Minibinder designs against a bacterial universal stress protein

A phenylalanine flanked by two leucines sits in a loop of the target, a bacterial universal stress protein, forming a hydrophobic patch beside the edge of a β-strand. An 80-residue minibinder is modelled against this site. All structures and binding effects here, however believable, are computed rather than measured.

Target sequence: MTVLLAYVPTPQGAAALETAIAEAKLRDERLVVLNGSRGDAYDDPRFAQPGQVTEVQGRLTDAGVSFDWRQEVGEDVVSAVLDAVDELTPSVLVIGLRKRSPTGKLFLGSRAQQLLLHAPCPVLAVKAS

Starting binder: GEVYIYVSKNKAALVVKKGDRYIVIGKSSEAIPSLSERLKAERKYRISNIEDAVEILKKLGFDEDEAKDIVELVREILRQ

Computed backbone of the complex, before any changes:
Amino acid sequence: MTVLLAYVPTPQGAAALETAIAEAKLRDERLVVLNGSRGDAYDDPRFAQPGQVTEVQGRLTDAGVSFDWRQEVGEDVVSAVLDAVDELTPSVLVIGLRKRSPTGKLFLGSRAQQLLLHAPCPVLAVKAS
Amino acid sequence: GEVYIYVSKNKAALVVKKGDRYIVIGKSSEAIPSLSERLKAERKYRISNIEDAVEILKKLGFDEDEAKDIVELVREILRQ
């Protein structure tokens, strides 16, 4: 069985990562971490850069969690996550909830809303403190 | 579907149950009971009126606009 994390390198992503680690350890399950960008440009702040990838993989190794790291570009991120849910049939999908931006009127963002509405598995949504 | 608040010593979460689906919303991992703990929780409070969840979400650290947005999403999930 698998815990699936939809990861972004943000404070909410860090909170979701810690939650996913705890769930994987509690369940004695593998953690699949998916990070993606729809765009072709690697300047997307939601796409983990090499240093950020090293940092996350180090955290996972230090936690003693069996894990797979998946990084995808070009596909819509919601579609990529839902495809992973169909492939893996995870025990739980973990996502981060974005804090309200100073200028933004949207709290959840369309990606989080789509995942909460459509993922055919349990979802654990985490807000950073 | 059903909406609950789970409370333990230093953790609280809003839990939406629809059939076999669970959606758990909370602040950091330290503030969120695990799914296993939620299944065994002795301190859960059912919410009969979803609007009451706004105040609970605010106690969990969401601002009022965030809490209202979550409540609207929960309504949509329960409608499916």
């Amino acid at each position: 069985m698998t815990v699936l994390l939809a990861y972004v390198p943000t404070p909410q992503g860090a909170a979701a990562l810690e939650t996913a680690i705890a769930e994987a350890k509690l369940r004695d399950e593998r953690l699949v971490v998916l990070n993606g960008s729809r765009g072709d440009a690697y300047d997307d702040p939601r796409f983990a850069q090499p240093g950020q990838v090293t940092e996350v993989q180090g955290r996972l190794t230090d936690a003693g969690v069996s894990f797979d790291w998946r990084q995808e570009v070009g596909e819509d991120v919601v579609s990529a996550v839902l495809d992973a849910v169909d492939e893996l049939t995870p025990s739980v999908l973990v996502i981060g909830l974005r804090k309200r931006s100073p200028t933004g009127k949207l709290f959840l963002g369309s990606r989080a809303q789509q995942l909460l509405l459509h993922a055919p598995c349990p979802v654990l949504a985490v807000k950073a403190s | 579907g059903e909406v609950y608040i789970y409370v333990s010593k230093n953790k609280a979460a809003l839990v939406v149950k629809k059939g076999d689906r669970y959606i758990v919303i909370g602040k950091s991992s330290e503030a969120i009971p695990s799914l296993s703990e939620r299944l065994k929780a002795e301190r859960k409070y059912r919410i009969s009126n979803i609007e009451d969840a706004v105040e609970i979400l605010k106690k969990l650290g969401f601002d009022e606009d965030e809490a209202k947005d979550i409540v609207e999403l929960v309504r949509e999930i329960l409608r499916q």

The binder's third strand pairs with the target's edge strand, with backbone hydrogen bonds running from binder Tyr22, Val24, Gly26 and the loop residue Ser28 to target Val123, Ala125 and Lys127. The binder's second helix lies across that phenylalanine, Phe107, and reaches target Leu116 and Leu117. Each design is made from the parent sequence, meaning the best so far, initially the starting binder.

The first design makes the replacement D63E in the loop before the second helix, where Asp63 only grazes target Lys127. One would expect this variant to bind about as tightly as the parent sequence. Glu63 finds no lasting partner, which may be why its extra length matters little, and it is not kept.

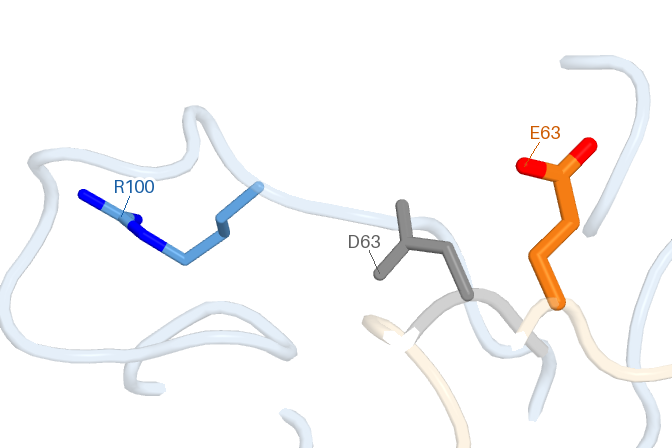
Binder D63E near target Arg100, with the old side chain gray, the new one orange and the target blue. Only one of the repeated predictions is pictured each time, with dashes for its possible hydrogen bonds; only those that persist from model to model count as bonds in the text.

S29A/I77M alters a loop serine that rests against target Glu18 and Thr19, and a helix isoleucine that brushes target Leu116 and Leu117. In the prediction, the pair seems to hurt binding. No reliable bound arrangement emerges, so the loss cannot be traced to either the missing hydroxyl or the more flexible methionine.

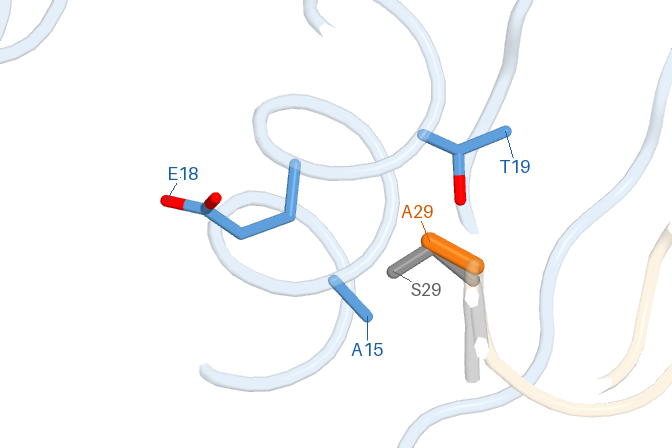
Binder S29A beside target Ala15, Glu18 and Thr19.

S28N changes the residue just past the third strand, whose backbone pairs with target Lys127. Next to the parent sequence, the variant is predicted to bind about equally well. Asn28 keeps the same hydrogen bonding, presumably because it involves only main-chain atoms. The serine stays.

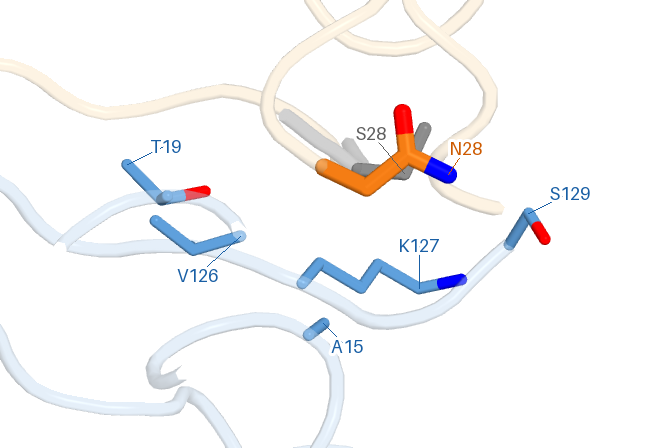
Binder S28N with target Ala15, Thr19, Val126, Lys127 and Ser129.

G26L/E66K replaces the strand glycine paired with target Ala125 and Lys127, along with helix residue Glu66, which touches target Arg100 and Phe107 and forms a salt bridge with Lys127. One would expect this variant to bind far more weakly than the parent sequence. It cannot be placed with confidence. A positive charge between two basic target residues is a plausible cause, although the leucine may contribute.

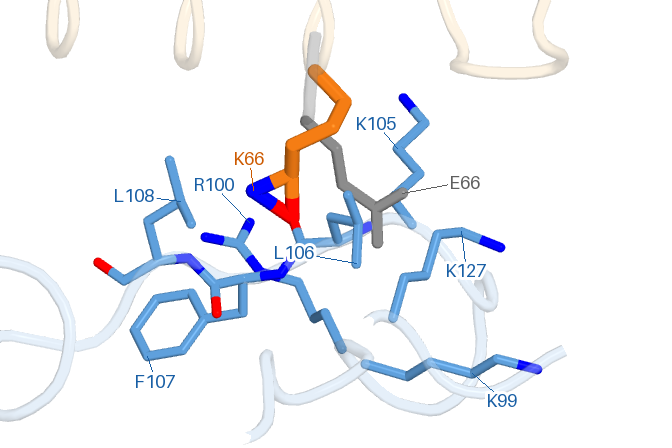
Binder E66K among target residues including Arg100, Phe107 and Lys127.

I23M/F62Y changes Ile23, a strand residue in slight contact with target Leu116 and Val123, and Phe62, a loop residue nestled against target Leu97, Phe107 and Lys127. As modelled, the pair seems to hurt binding badly, and the complex is poorly defined. A tyrosine hydroxyl could be costly in such nonpolar surroundings, but its effect is not separated from the methionine's.

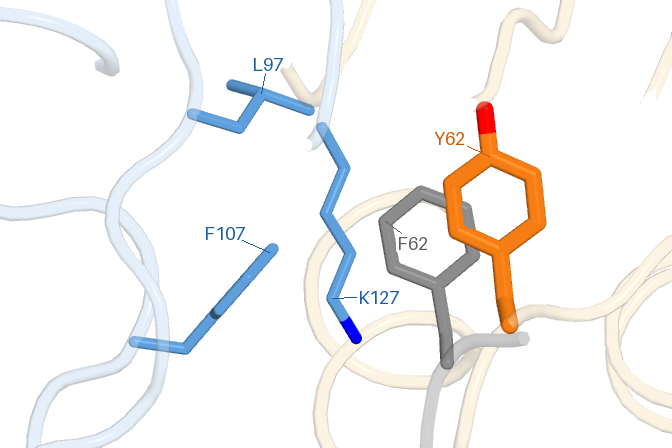
Binder F62Y, overlaid on the parent's pose, with target Leu97, Phe107 and Lys127.

In V24I/S28Q, the original valine pairs with target Val123 and Ala125 and leans on Leu124, while the serine pairs with Lys127. Next to the parent sequence, the variant is computed to bind about equally well. These contacts all survive, and Gln28 also reaches target Ala15. Both positions appear to have room for a somewhat larger side chain, but neither replacement is adopted.

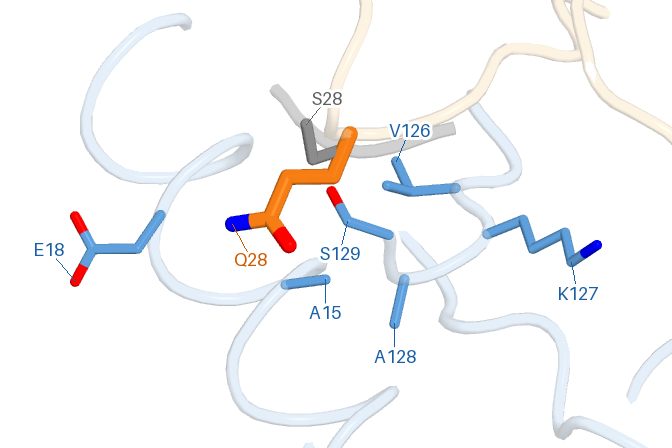
Binder S28Q with target Ala15, Glu18 and Val126 through Ser129.

Y22F/F62Q removes the hydroxyl from Tyr22, whose backbone pairs with target Val123, and puts an amide in place of the ring touching target Leu97, Phe107 and Lys127. One would expect weaker binding than with the parent sequence. The new contacts are uncertain. Polar glutamine may suit this patch poorly, though the two replacements are not tested apart.

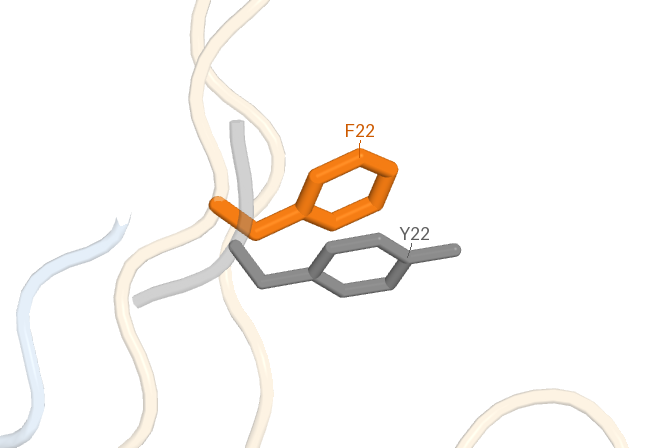
Binder Y22F, with no target residue near enough to draw.

I23V/K27R alters two strand residues, one skimming target Leu116 and Val123 and the other lying against Ser129. The pair seems neutral for predicted binding. Val23 settles against target Leu116, while binder Arg27 only skirts the target's last three residues. Keeping the hydrophobic character of one and the charge of the other probably changes little, and the parent sequence stands.

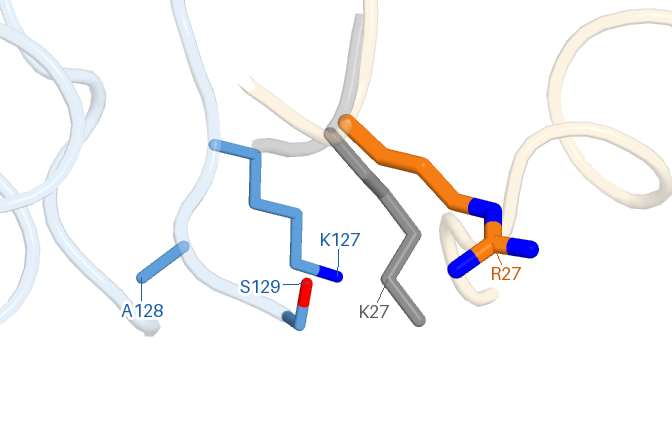
Binder K27R beside target Lys127, Ala128 and Ser129.

F62L alone exchanges the ring against target Leu97, Phe107 and Lys127 for a smaller, branched side chain. Next to the parent sequence, the variant is predicted to bind worse. It has no dependable placement on the target. Since leucine is also hydrophobic, the ring's size or flat shape seems to matter.

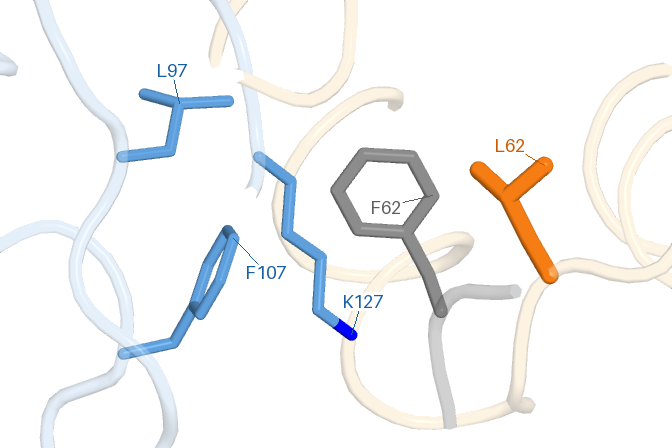
Binder F62L, overlaid on the parent's pose, with target Leu97, Phe107 and Lys127.

F62L/D63E replaces that same ring together with the neighbouring aspartate that grazes target Lys127. One would expect this variant to bind much more weakly than the parent sequence. Again no clear complex forms in the model. The leucine likely accounts for part of the loss, but the contacts do not explain why D63E, neutral alone, deepens it.

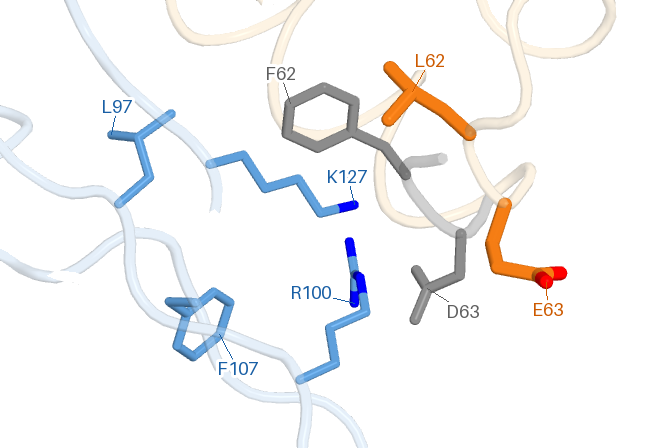
Binder F62L/D63E with target Leu97, Arg100, Phe107 and Lys127.

I25S changes a third-strand isoleucine that makes only glancing contact with target Leu97 and Ala125. By computation, it seems to hurt binding, and the binder's position becomes uncertain. With so little direct contact to lose, the cause may be indirect: a hydrophobic, β-branched residue could hold the pairing strand in shape better than serine.

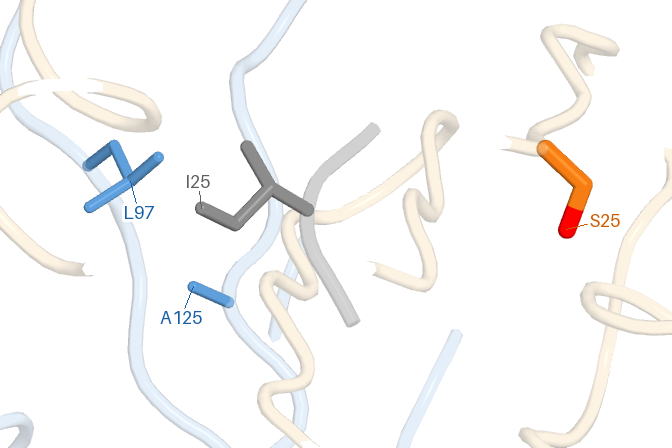
Binder I25S, overlaid on the parent's pose, with target Leu97 and Ala125.

F62A trims the side chain that meets target Leu97, Phe107 and Lys127 to a methyl group. Next to the parent sequence, the variant is predicted to bind far worse. Its contacts cannot be read reliably, but a larger loss than with leucine fits the idea that this loop position needs bulk.

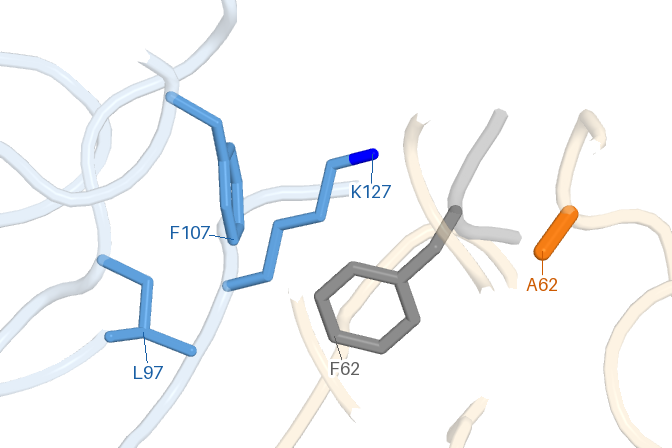
Binder F62A, overlaid on the parent's pose, with target Leu97, Phe107 and Lys127.

D69E lengthens a second-helix aspartate that rests on target Phe107. One would expect this variant to bind more tightly than the parent sequence. Glu69 lies against target Leu106 and Phe107 and hydrogen-bonds to the backbone of Phe107 and Leu108. The extra methylene apparently brings the carboxylate within reach of the loop's amide groups. This design becomes the parent sequence.

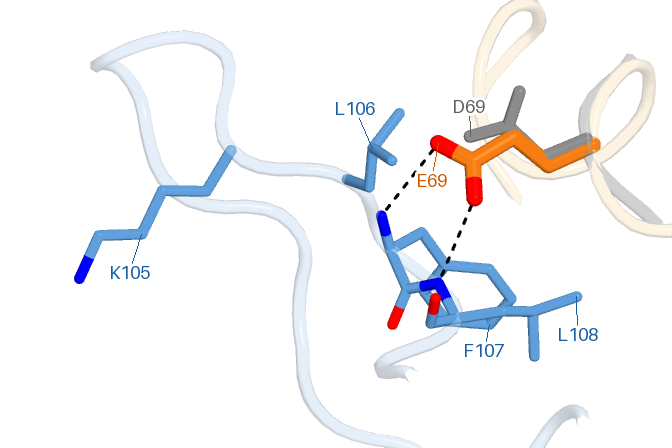
Binder D69E with target Lys105, Leu106, Phe107 and Leu108.

G26F/F62W adds a ring to the glycine paired with target Ala125 and Lys127, and enlarges the one now touching target Phe107 and Lys127. The pair seems neutral for modelled binding. Phe26 keeps the pairing and covers target Thr19, Leu124 and Val126. Trp62 has no steady contact, and binder Glu66 lets go of target Arg100 and Phe107, while binder Glu69 gains a salt bridge to Lys127. Gains and losses may cancel, and the pair is set aside.

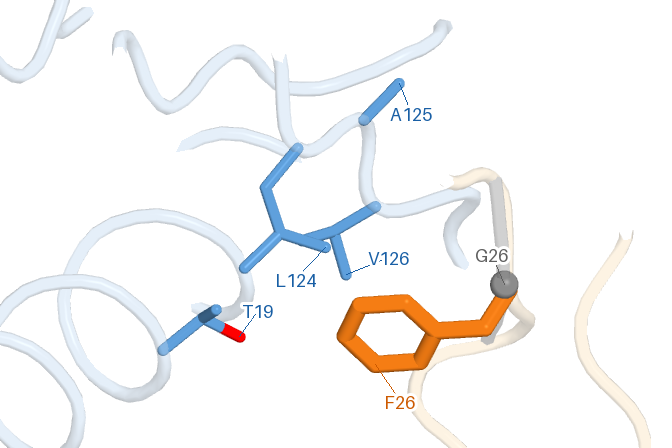
The binder's G26F, from G26F/F62W, with target Thr19, Leu124, Ala125 and Val126.

G26F is next made alone, at the same glycine bonded to target Ala125 and Lys127. Next to the parent sequence, the variant is predicted to bind about equally well. The ring meets target Val126, and binder Ser34 and Leu35 pick up contacts with target Glu23, Leu26 and Leu124. There appears to be room for a ring, but filling it is not enough to displace the parent.

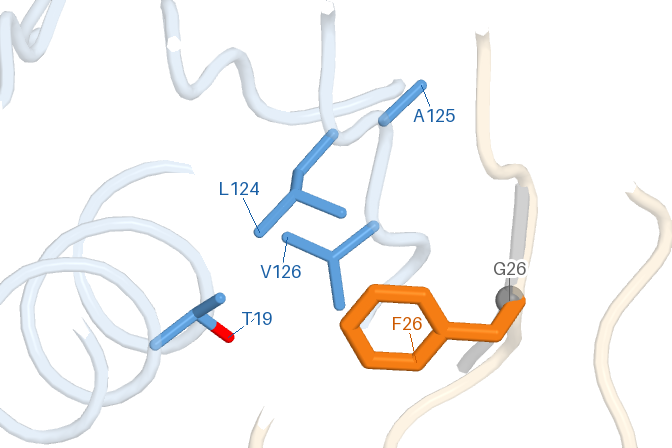
Binder G26F alone, with target Thr19, Leu124, Ala125 and Val126.

G26F/K27N combines that replacement with a change to the adjacent lysine, which lies against target Ser129. One would expect tighter binding than with the parent sequence. Phe26 keeps its backbone bonds and touches target Thr19, Ala125 and Val126, and binder Ser34 and Leu35 again engage target Leu26 and Glu23. Since G26F alone is neutral, K27N seems to make the difference in this setting, although its faint contact with the target's tail does not explain why. Both replacements are carried forward.

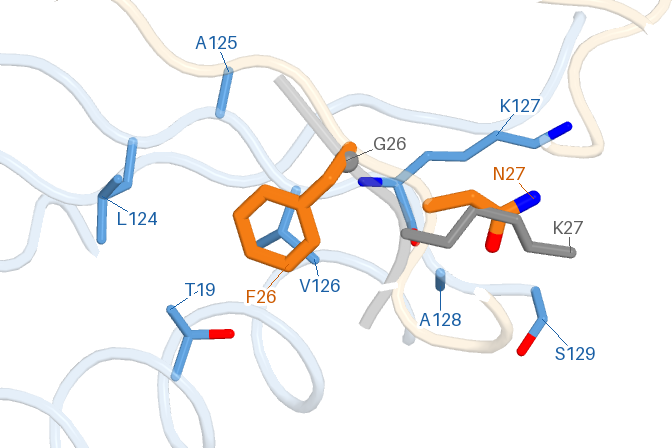
Binder G26F/K27N with target Thr19 and Leu124 through Ser129.

S34F/L35A alters the loop where Ser34 touches target Leu26, and where Leu35 contacts target Val92 and Leu124 and bonds through its backbone to Glu23. In the prediction, the pair seems to help binding. Both new residues make backbone hydrogen bonds to target Glu23, and Ala35 rests on Leu26, though losses include a salt bridge from binder Arg38 to Glu23. The loop may sit better against the target helix, but neither replacement can be credited alone. Both enter the parent sequence.

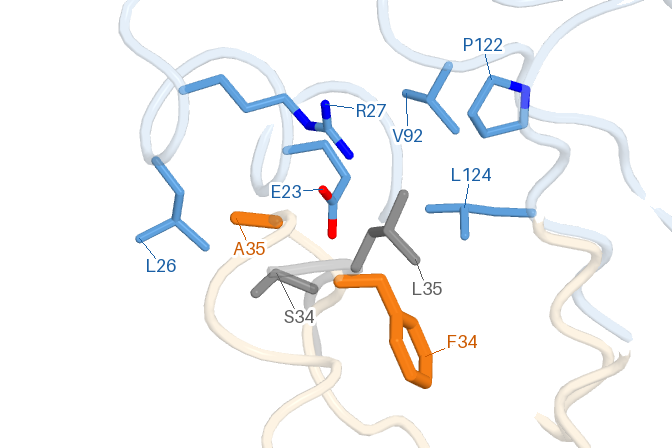
Binder S34F/L35A with target Glu23, Leu26, Arg27, Val92, Pro122 and Leu124.

I23V/F62W shortens the isoleucine now seated on target Leu116 and enlarges the ring against target Phe107 and Lys127. Next to the parent sequence, the variant is predicted to bind far worse. Val23 hardly reaches Leu116, Trp62 holds no stable contact, and hydrogen bonds from binder Gly61 to Lys127 and binder Ala35 to Glu23 disappear. Each replacement appeared earlier in a neutral pair, so the cost probably depends on their combination or on the changed parent. Neither is kept.

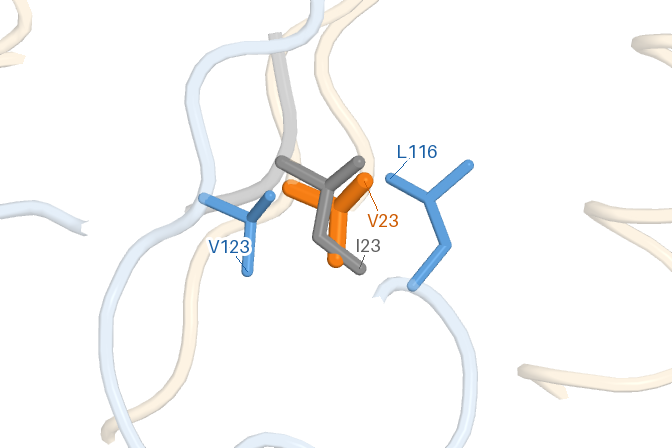
Binder I23V beside target Leu116 and Val123.

The best design overall carries G26F/K27N/S34F/L35A/D69E. It is predicted to bind far better than the starting binder, with a confidently modelled interface.

Final binder: GEVYIYVSKNKAALVVKKGDRYIVIFNSSEAIPFASERLKAERKYRISNIEDAVEILKKLGFDEDEAKEIVELVREILRQ

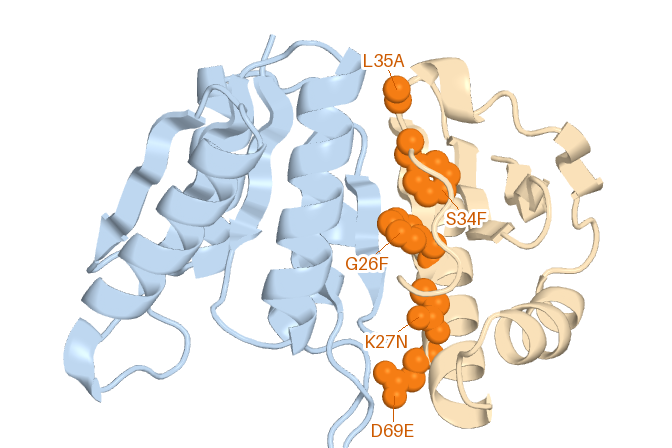
The whole final complex, with the target pale blue, the binder pale orange and the side chains that differ from the start as orange spheres.

The predictions favor a binder that pairs with the target's edge from Val123 to Lys127 through the backbone of positions 22, 24, 26 and 28. Valine or isoleucine serves at 24, and several polar residues serve at 28. Isoleucine is preferred to serine at 25, and phenylalanine at 26 is favored together with asparagine at 27. In the following loop, Phe34 and Ala35 are favored as a pair, presenting their backbone to target Glu23.

Around target Phe107, the predictions favor phenylalanine at binder position 62 and a glutamate at 69 long enough to reach the target loop's backbone. The best design also retains acidic Glu66 between target Arg100 and Lys127, with hydrophobic Ile70 on Phe107 and Leu73 on target Leu108, Leu116 and Leu117. The predictions argue against smaller side chains at 62. Less firmly, because these come only in paired replacements, they also discourage polar residues or tryptophan at 62, a positive charge at 66, and S29A combined with I77M.